# Mutating a minibinder against gamma-glutamylcyclotransferase

The target is a gamma-glutamylcyclotransferase from Bacteroidota.

Target sequence: MKQDQHHLFVYGSLRKGFHHAVHQYISKYFSFVCNGKIKGTLSDMGEYPAATPCEEEHYIIGELYVINNEDEFNWAIEQLDEYEGLFPEEDEGEKVLFQREMTTVFADTGDIKHAWVYWYNGDISGRPVIASGDVMQYIREKYKQST

Starting binder sequence: MEEKRFRRVEMTYRYISGGKVEEGRIRFWLYVNNEDYKRLIKQLERIARLFSLTFVPPKDNYPMKIKSFREGDDIIVIVFTPDTVIIFRFKFLQ

Computed backbone of the complex, before any changes:
Amino acid sequence: MKQDQHHLFVYGSLRKGFHHAVHQYISKYFSFVCNGKIKGTLSDMGEYPAATPCEEEHYIIGELYVINNEDEFNWAIEQLDEYEGLFPEEDEGEKVLFQREMTTVFADTGDIKHAWVYWYNGDISGRPVIASGDVMQYIREKYKQST
Amino acid sequence: MEEKRFRRVEMTYRYISGGKVEEGRIRFWLYVNNEDYKRLIKQLERIARLFSLTFVPPKDNYPMKIKSFREGDDIIVIVFTPDTVIIFRFKFLQ
Repeated sequence: MKQDQHHLFVYGSLRKGFHHAVHQYISKYFSFVCNGKIKGTLSDMGEYPAATPCEEEHYIIGELYVINNEDEFNWAIEQLDEYEGLFPEEDEGEKVLFQREMTTVFADTGDIKHAWVYWYNGDISGRPVIASGDVMQYIREKYKQST
Repeated sequence: MEEKRFRRVEMTYRYISGGKVEEGRIRFWLYVNNEDYKRLIKQLERIARLFSLTFVPPKDNYPMKIKSFREGDDIIVIVFTPDTVIIFRFKFLQ
């Protein structure tokens, strides 16, 4: 239980190979555990990929990490909360963009784990669904189509 | 009209602390809306801030001040802490 509270599942900009600069932060304070998936729908919001919970059998592909030093977890996760827009500032006058919640992770090893995930709080109506659930596959496909 | 969702970016940085200088270069895909310069600047500032924490030990209330501006076609972001300066140059390759 307490070990699970120090796990982070990343599927978008924090993921290895996407925003490499931002992933350096992940690599500094967290250690890779395994690849895996979570139940949810992944959408292309035009400026970021966004995960939303779903009742259907849709899965989002990502990476499971654990904090290197448990004493640093609260500080380290707060920096990610700020990056993901969980603390909107005064002139936004609006909603938290992403909300961090625990969810079940289906590890590629076959194990069941639990981790924090950033869920999108906004409206996905009319946005393209990333059917594979894999933002890295989605980027590769779009890059090939534009060449 | 399809949105421009991915741009190739080269981020170079220069970390300056107590007379020591560390430099590096990272290329990555940036998920952007190119029609809004102010949003692009804020996105780059958020990236620079988070990356700067790789040089700073985790501490409560370690203040960072951020200044950004254009230099030609490049965007410069400077992150100040009490003890350091980190200078980022973001160059768009595509």

Every structure here is a prediction, and every binding outcome is inferred from those structures rather than measured.

1. What happens when the starting binder, our first parent sequence, receives p.Glu3Asp, p.Arg46Gln and p.Leu50Phe? The variant is predicted to diminish binding sharply and is set aside. The binder's helical Leu50 sits among the target's Val22, Tyr25, Gln79, Leu80 and Tyr83. Phenylalanine reaches the same residues, but its rigid ring may fit this largely hydrophobic pocket poorly. Gln46 trades the target's Tyr83 for Leu86, while Asp3 only grazes the target. No mutation can be blamed individually.

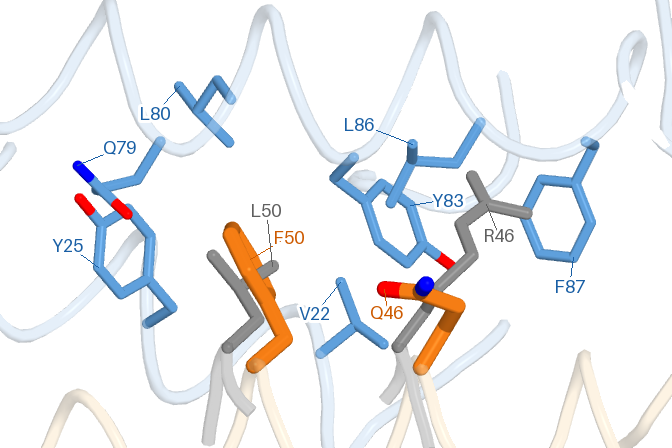
Binder mutations p.Leu50Phe and p.Arg46Gln near target Val22, Tyr25, Tyr83 and Leu86, with old side chains gray, new ones orange and target residues blue. Throughout, dashed lines are the polar contacts of just the one model drawn; the text follows the consensus of the predictions, so the two can differ.

2. How does the binder's second strand respond to p.Phe28Thr and p.Tyr31Leu? The pair is predicted to be neutral, so the parent sequence stays. Phe28 lies against the target's His19, His20 and Ala21, whereas threonine hydrogen-bonds to the His20 backbone. Leu31 loses tyrosine's hydrogen bond to target Asp44 but still meets Phe18, Glu47 and Tyr48. Neither ring seems essential.

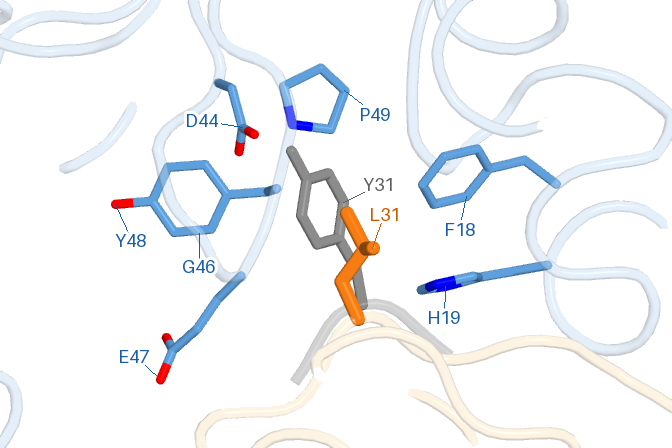
Binder p.Tyr31Leu beside target Phe18, Asp44, Glu47 and Tyr48.

3. What follows from p.Ile47Arg with p.Lys59Asp? The variant ranks far worse and is dropped. In the parent sequence, helical Ile47 touches the target's Val22, and the backbone of loop residue Lys59 hydrogen-bonds to target Trp75. The variant cannot be placed reliably, so its contacts are unknown. Forcing a long, charged arginine against a hydrophobic valine is one plausible cost.

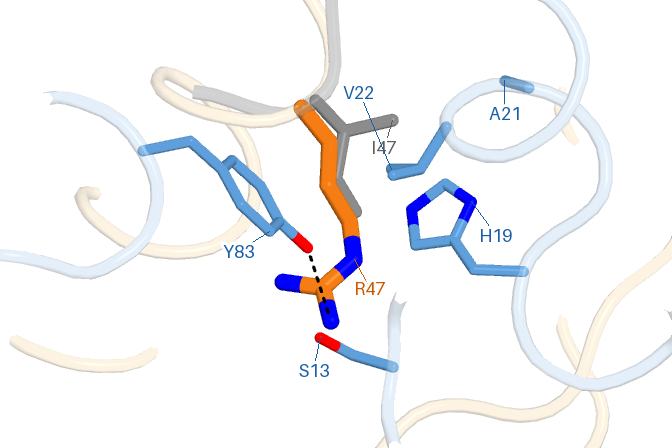
Binder p.Ile47Arg near target Ala21, Val22 and Tyr83.

4. How do p.Ile47Val, p.Leu50Phe and p.Thr54Val, all in the binder's helix, fare together? The modelled interface deteriorates greatly, leaving the parent sequence in place. The shorter Val47 only skims the target's Val22. Val54 keeps target Gln24 and gains a backbone hydrogen bond to Lys28, but loses Tyr25. Phe50 again retains leucine's neighbours; its presence in another steep decline raises suspicion without isolating it.

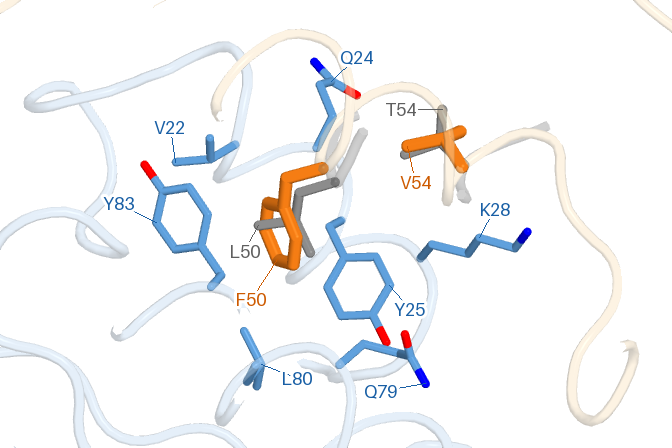
Binder p.Leu50Phe and p.Thr54Val with target Val22, Gln24, Tyr25, Lys28 and Tyr83.

5. What is the effect of p.Ile26Val, p.Phe51Leu and p.Tyr62Lys? They are predicted to be harmless but bring no gain, and are not kept. On the second strand, Ile26 rests against the target's His20, Ala21 and Gln24, while valine just brushes the last two. Leu51 preserves phenylalanine's contacts with target Ala21 and Gln24, and binder position 62 has no lasting contact either way. Smaller hydrophobic groups appear adequate here.

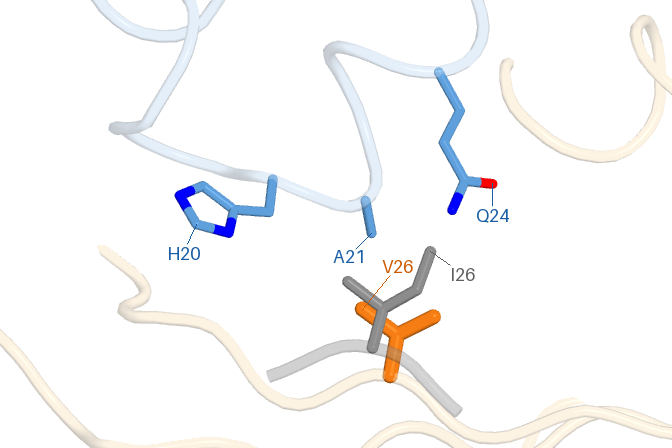
Binder p.Ile26Val beside target His20, Ala21 and Gln24.

6. What do p.Phe51Tyr and p.Thr54Arg do? They are predicted to be deleterious, and the parent sequence stands. Tyr51 adds a hydrogen bond to the target's Gln24, and Arg54 extends threonine's reach from target Gln24 and Tyr25 to Lys28, bonding to it through the backbone. However, binder Leu53 and Val56 lose their backbone hydrogen bonds to target Tyr29. That loss, or placing arginine beside a positive lysine, may outweigh the gains.

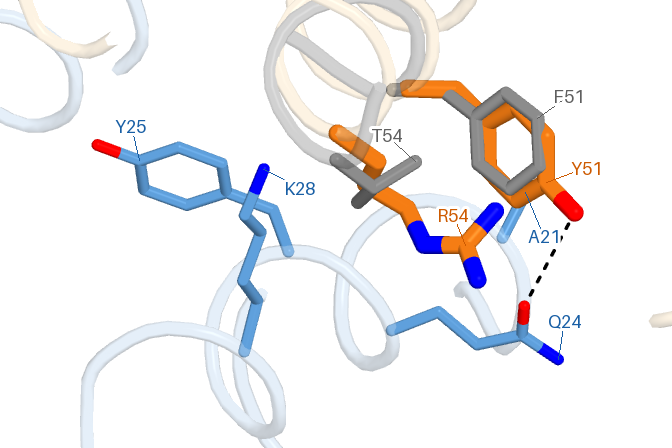
Binder p.Thr54Arg and p.Phe51Tyr with target Ala21, Gln24, Tyr25 and Lys28.

7. Where do p.Glu3Ala, p.Leu50Lys and p.Lys59Glu leave the design? It ranks far worse, and the mutations are discarded. No trustworthy binding arrangement emerges. Binder Glu3 had no persistent contact to lose, whereas burying lysine in Leu50's hydrophobic pocket would probably be costly. Yet this variant and variant 3 both make binder position 59 acidic, so that change remains a suspect too.

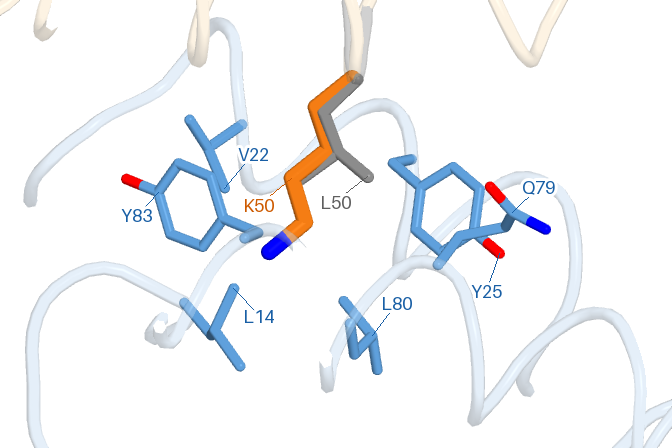
Binder p.Leu50Lys, overlaid on the parent sequence's pose, among target Val22, Tyr25, Leu80 and Tyr83.

8. How does p.Phe28Tyr perform alongside p.Arg46Leu? The combination is predicted to be neutral, and the parent sequence is unchanged. Tyr28 covers the same target stretch as phenylalanine, His19 to Ala21. Leu46 leans on the target's Tyr83 as arginine did, suggesting that a hydrocarbon surface can serve there without a charge.

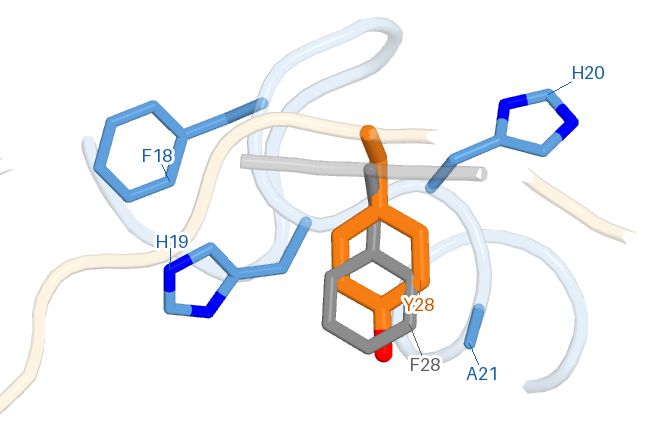
Binder p.Phe28Tyr beside target His19, His20 and Ala21.

9. What comes of p.Arg5Val and p.Leu53Ile? The variant is predicted to diminish binding and is not adopted. Valine in the binder's first strand cannot replace arginine's salt bridge to target Asp44. Ile53 still meets the target's Tyr25, Trp75 and Gln79, but lacks leucine's backbone hydrogen bond to Tyr29, perhaps because branching near the backbone suits the helix less well. Either loss could matter.

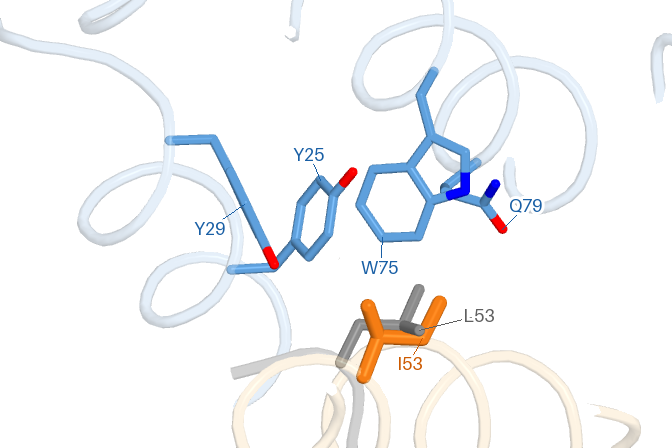
Binder p.Leu53Ile among target Tyr25, Tyr29, Trp75 and Gln79.

10. How does the design take p.Glu3Ser, p.Phe28His and p.Leu50Phe? The set is predicted to be very harmful, so the parent sequence remains. Ser3 makes no stable contact, and His28 keeps phenylalanine's partners while adding hydrogen bonds to the backbone of target His20 and Ala21. Phe50 occupies the usual pocket, but nearby binder Arg49 and Leu53 lose their hydrogen bonds to target Gln79 and Tyr29, respectively. Three steep declines with different companions implicate Phe50, possibly through crowding.

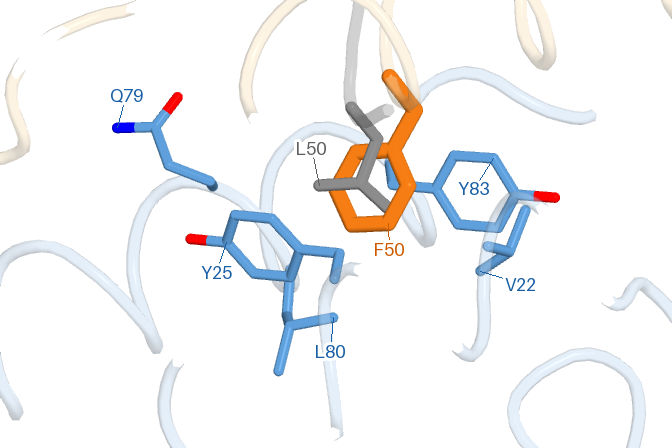
Binder p.Leu50Phe among target Val22, Tyr25, Gln79, Leu80 and Tyr83.

11. What results from p.Lys4Asn, p.Phe28Tyr and p.Thr54Ile? The variant is predicted to boost binding and becomes the parent sequence. Ile54 retains threonine's contacts with the target's Gln24 and Tyr25 and adds Lys28, plausibly matching the nonpolar parts of those side chains. Asn4 lightly touches target Tyr143, where lysine had no steady partner. Tyr28 keeps phenylalanine's contacts, as in neutral variant 8. Ile54 is thus an appealing explanation, though it is not isolated.

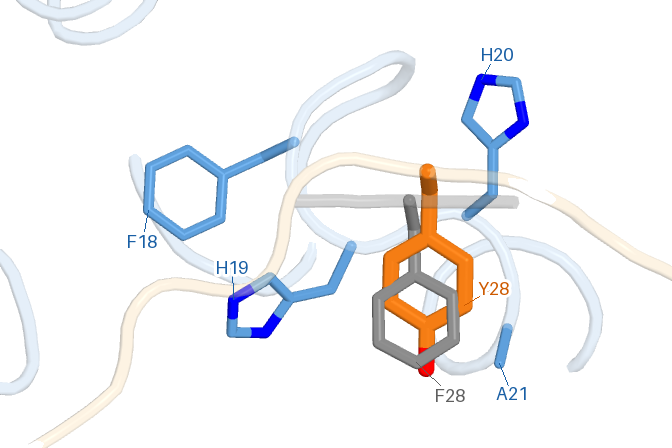
Binder p.Phe28Tyr against target His19, His20 and Ala21.

12. What do p.Leu50Ile and p.Leu53Asp do to this parent sequence? The modelled interface deteriorates severely, and neither is retained. Ile50 loses the target's Gln79 and Leu80, suggesting that the pocket reads shape as well as hydrophobicity. Asp53 keeps only target Tyr25, giving up Trp75, Gln79 and the backbone bond to Tyr29. A short, charged side chain seems poorly suited to these aromatic surroundings.

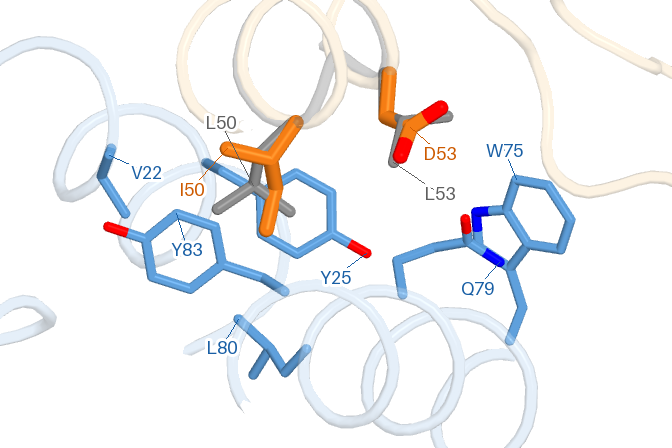
Binder p.Leu50Ile and p.Leu53Asp with target Val22, Tyr25, Trp75, Gln79, Leu80 and Tyr83.

13. How does a variant with p.Leu30Val, p.Ile54Ser and p.Thr84Ser compare? It ranks far worse than the parent sequence, which stays. Ser54 makes a backbone hydrogen bond to the target's Lys28 but surrenders isoleucine's packing against Gln24, Tyr25 and Lys28. Val30 loses leucine's contact with target His19, and binder position 84 has no steady contact before or after. Lost nonpolar surface is the likely cause.

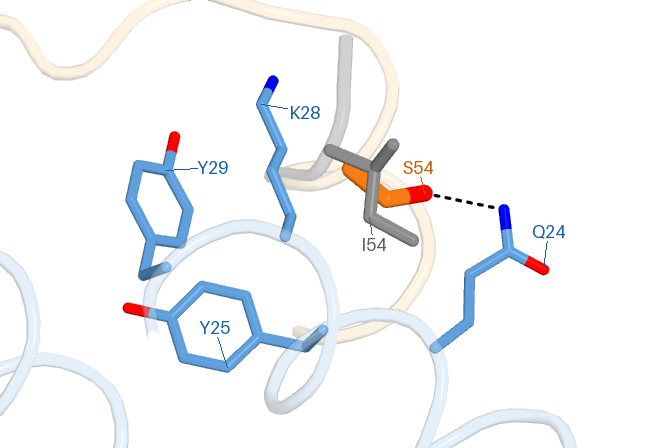
Binder p.Ile54Ser near target Gln24, Tyr25, Lys28 and Tyr29.

14. What is the outcome of p.Phe6Arg with p.Leu53His? The pair is predicted to be beneficial and is carried into a new parent sequence. His53 preserves leucine's contacts with the target's Tyr25, Trp75 and Gln79 and its backbone bond to Tyr29, while adding a hydrogen bond to Gln79. A polar ring may suit this mix of aromatic and amide neighbours. On the first strand, Arg6 keeps target Tyr143 but gives up Phe18 and Ile139. The mutations' separate contributions are unknown.

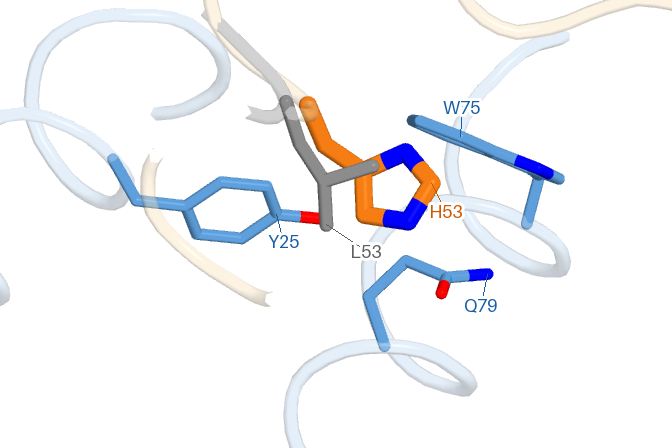
Binder p.Leu53His among target Tyr25, Trp75 and Gln79.

15. What happens with p.Arg6Trp, p.Phe51Glu and p.Val56Leu? They are predicted to diminish binding greatly, and the parent sequence is retained. Trp6 regains the target's Phe18 and Ile139, but the binder shifts position. Glu51 loses target Gln24 and hydrogen-bonds to the Val22 backbone, bringing charge to a site that held a hydrophobic ring. In the loop, Leu56 grazes target Lys28 instead of Tyr29 and Trp75. Glu51 may drive the decline, though the shift obscures the cause.

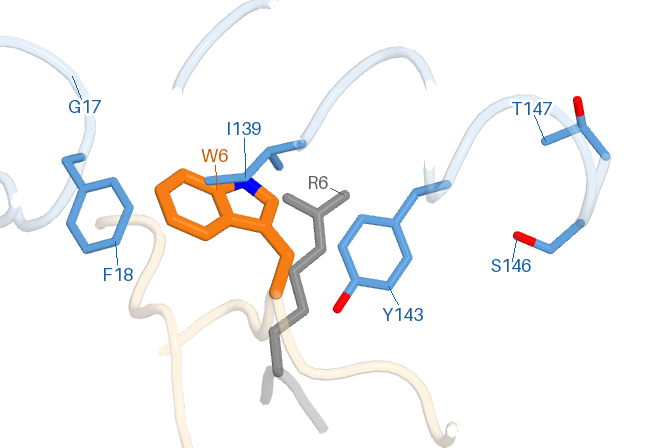
Binder p.Arg6Trp near target Phe18, Ile139 and Tyr143.

The best design is variant 14, which ranks far better than the start and has a confidently predicted interface. It carries p.Lys4Asn, p.Phe6Arg, p.Phe28Tyr, p.Leu53His and p.Thr54Ile.

Final binder sequence: MEENRRRRVEMTYRYISGGKVEEGRIRYWLYVNNEDYKRLIKQLERIARLFSHIFVPPKDNYPMKIKSFREGDDIIVIVFTPDTVIIFRFKFLQ

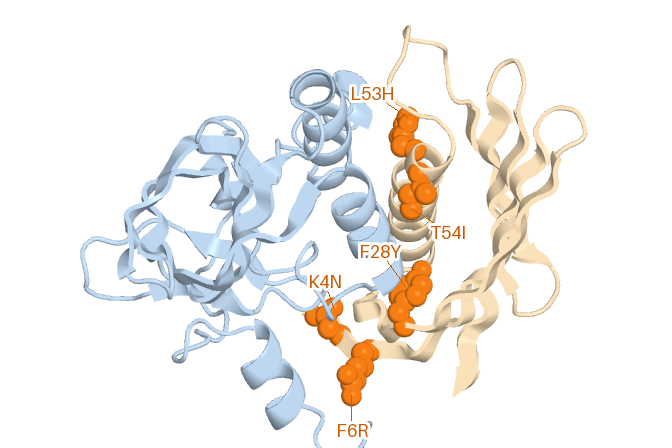
The final complex, with the target pale blue, the binder pale orange and side chains that differ from the start shown as orange spheres.

The predictions favor a binder whose helix fits closely against the target's Val22, Tyr25, Trp75, Gln79 and Tyr83. They prefer leucine at binder position 50, supported by Ile47 and a hydrophobic residue such as phenylalanine or leucine at 51. The best combination has His53, offering both a ring and a hydrogen bond, and Ile54, spanning target Gln24, Tyr25 and Lys28. Binder positions 28 and 31 on the second strand, and 46 on the helix, appear more permissive.

Although these mutations were always tested in groups, the predictions argue against phenylalanine or isoleucine at binder position 50, charge at 47, 50 or 51, isoleucine or aspartate at 53, serine or arginine at 54, and possibly an acid at 59. They also caution against trading snug nonpolar packing for extra hydrogen bonds.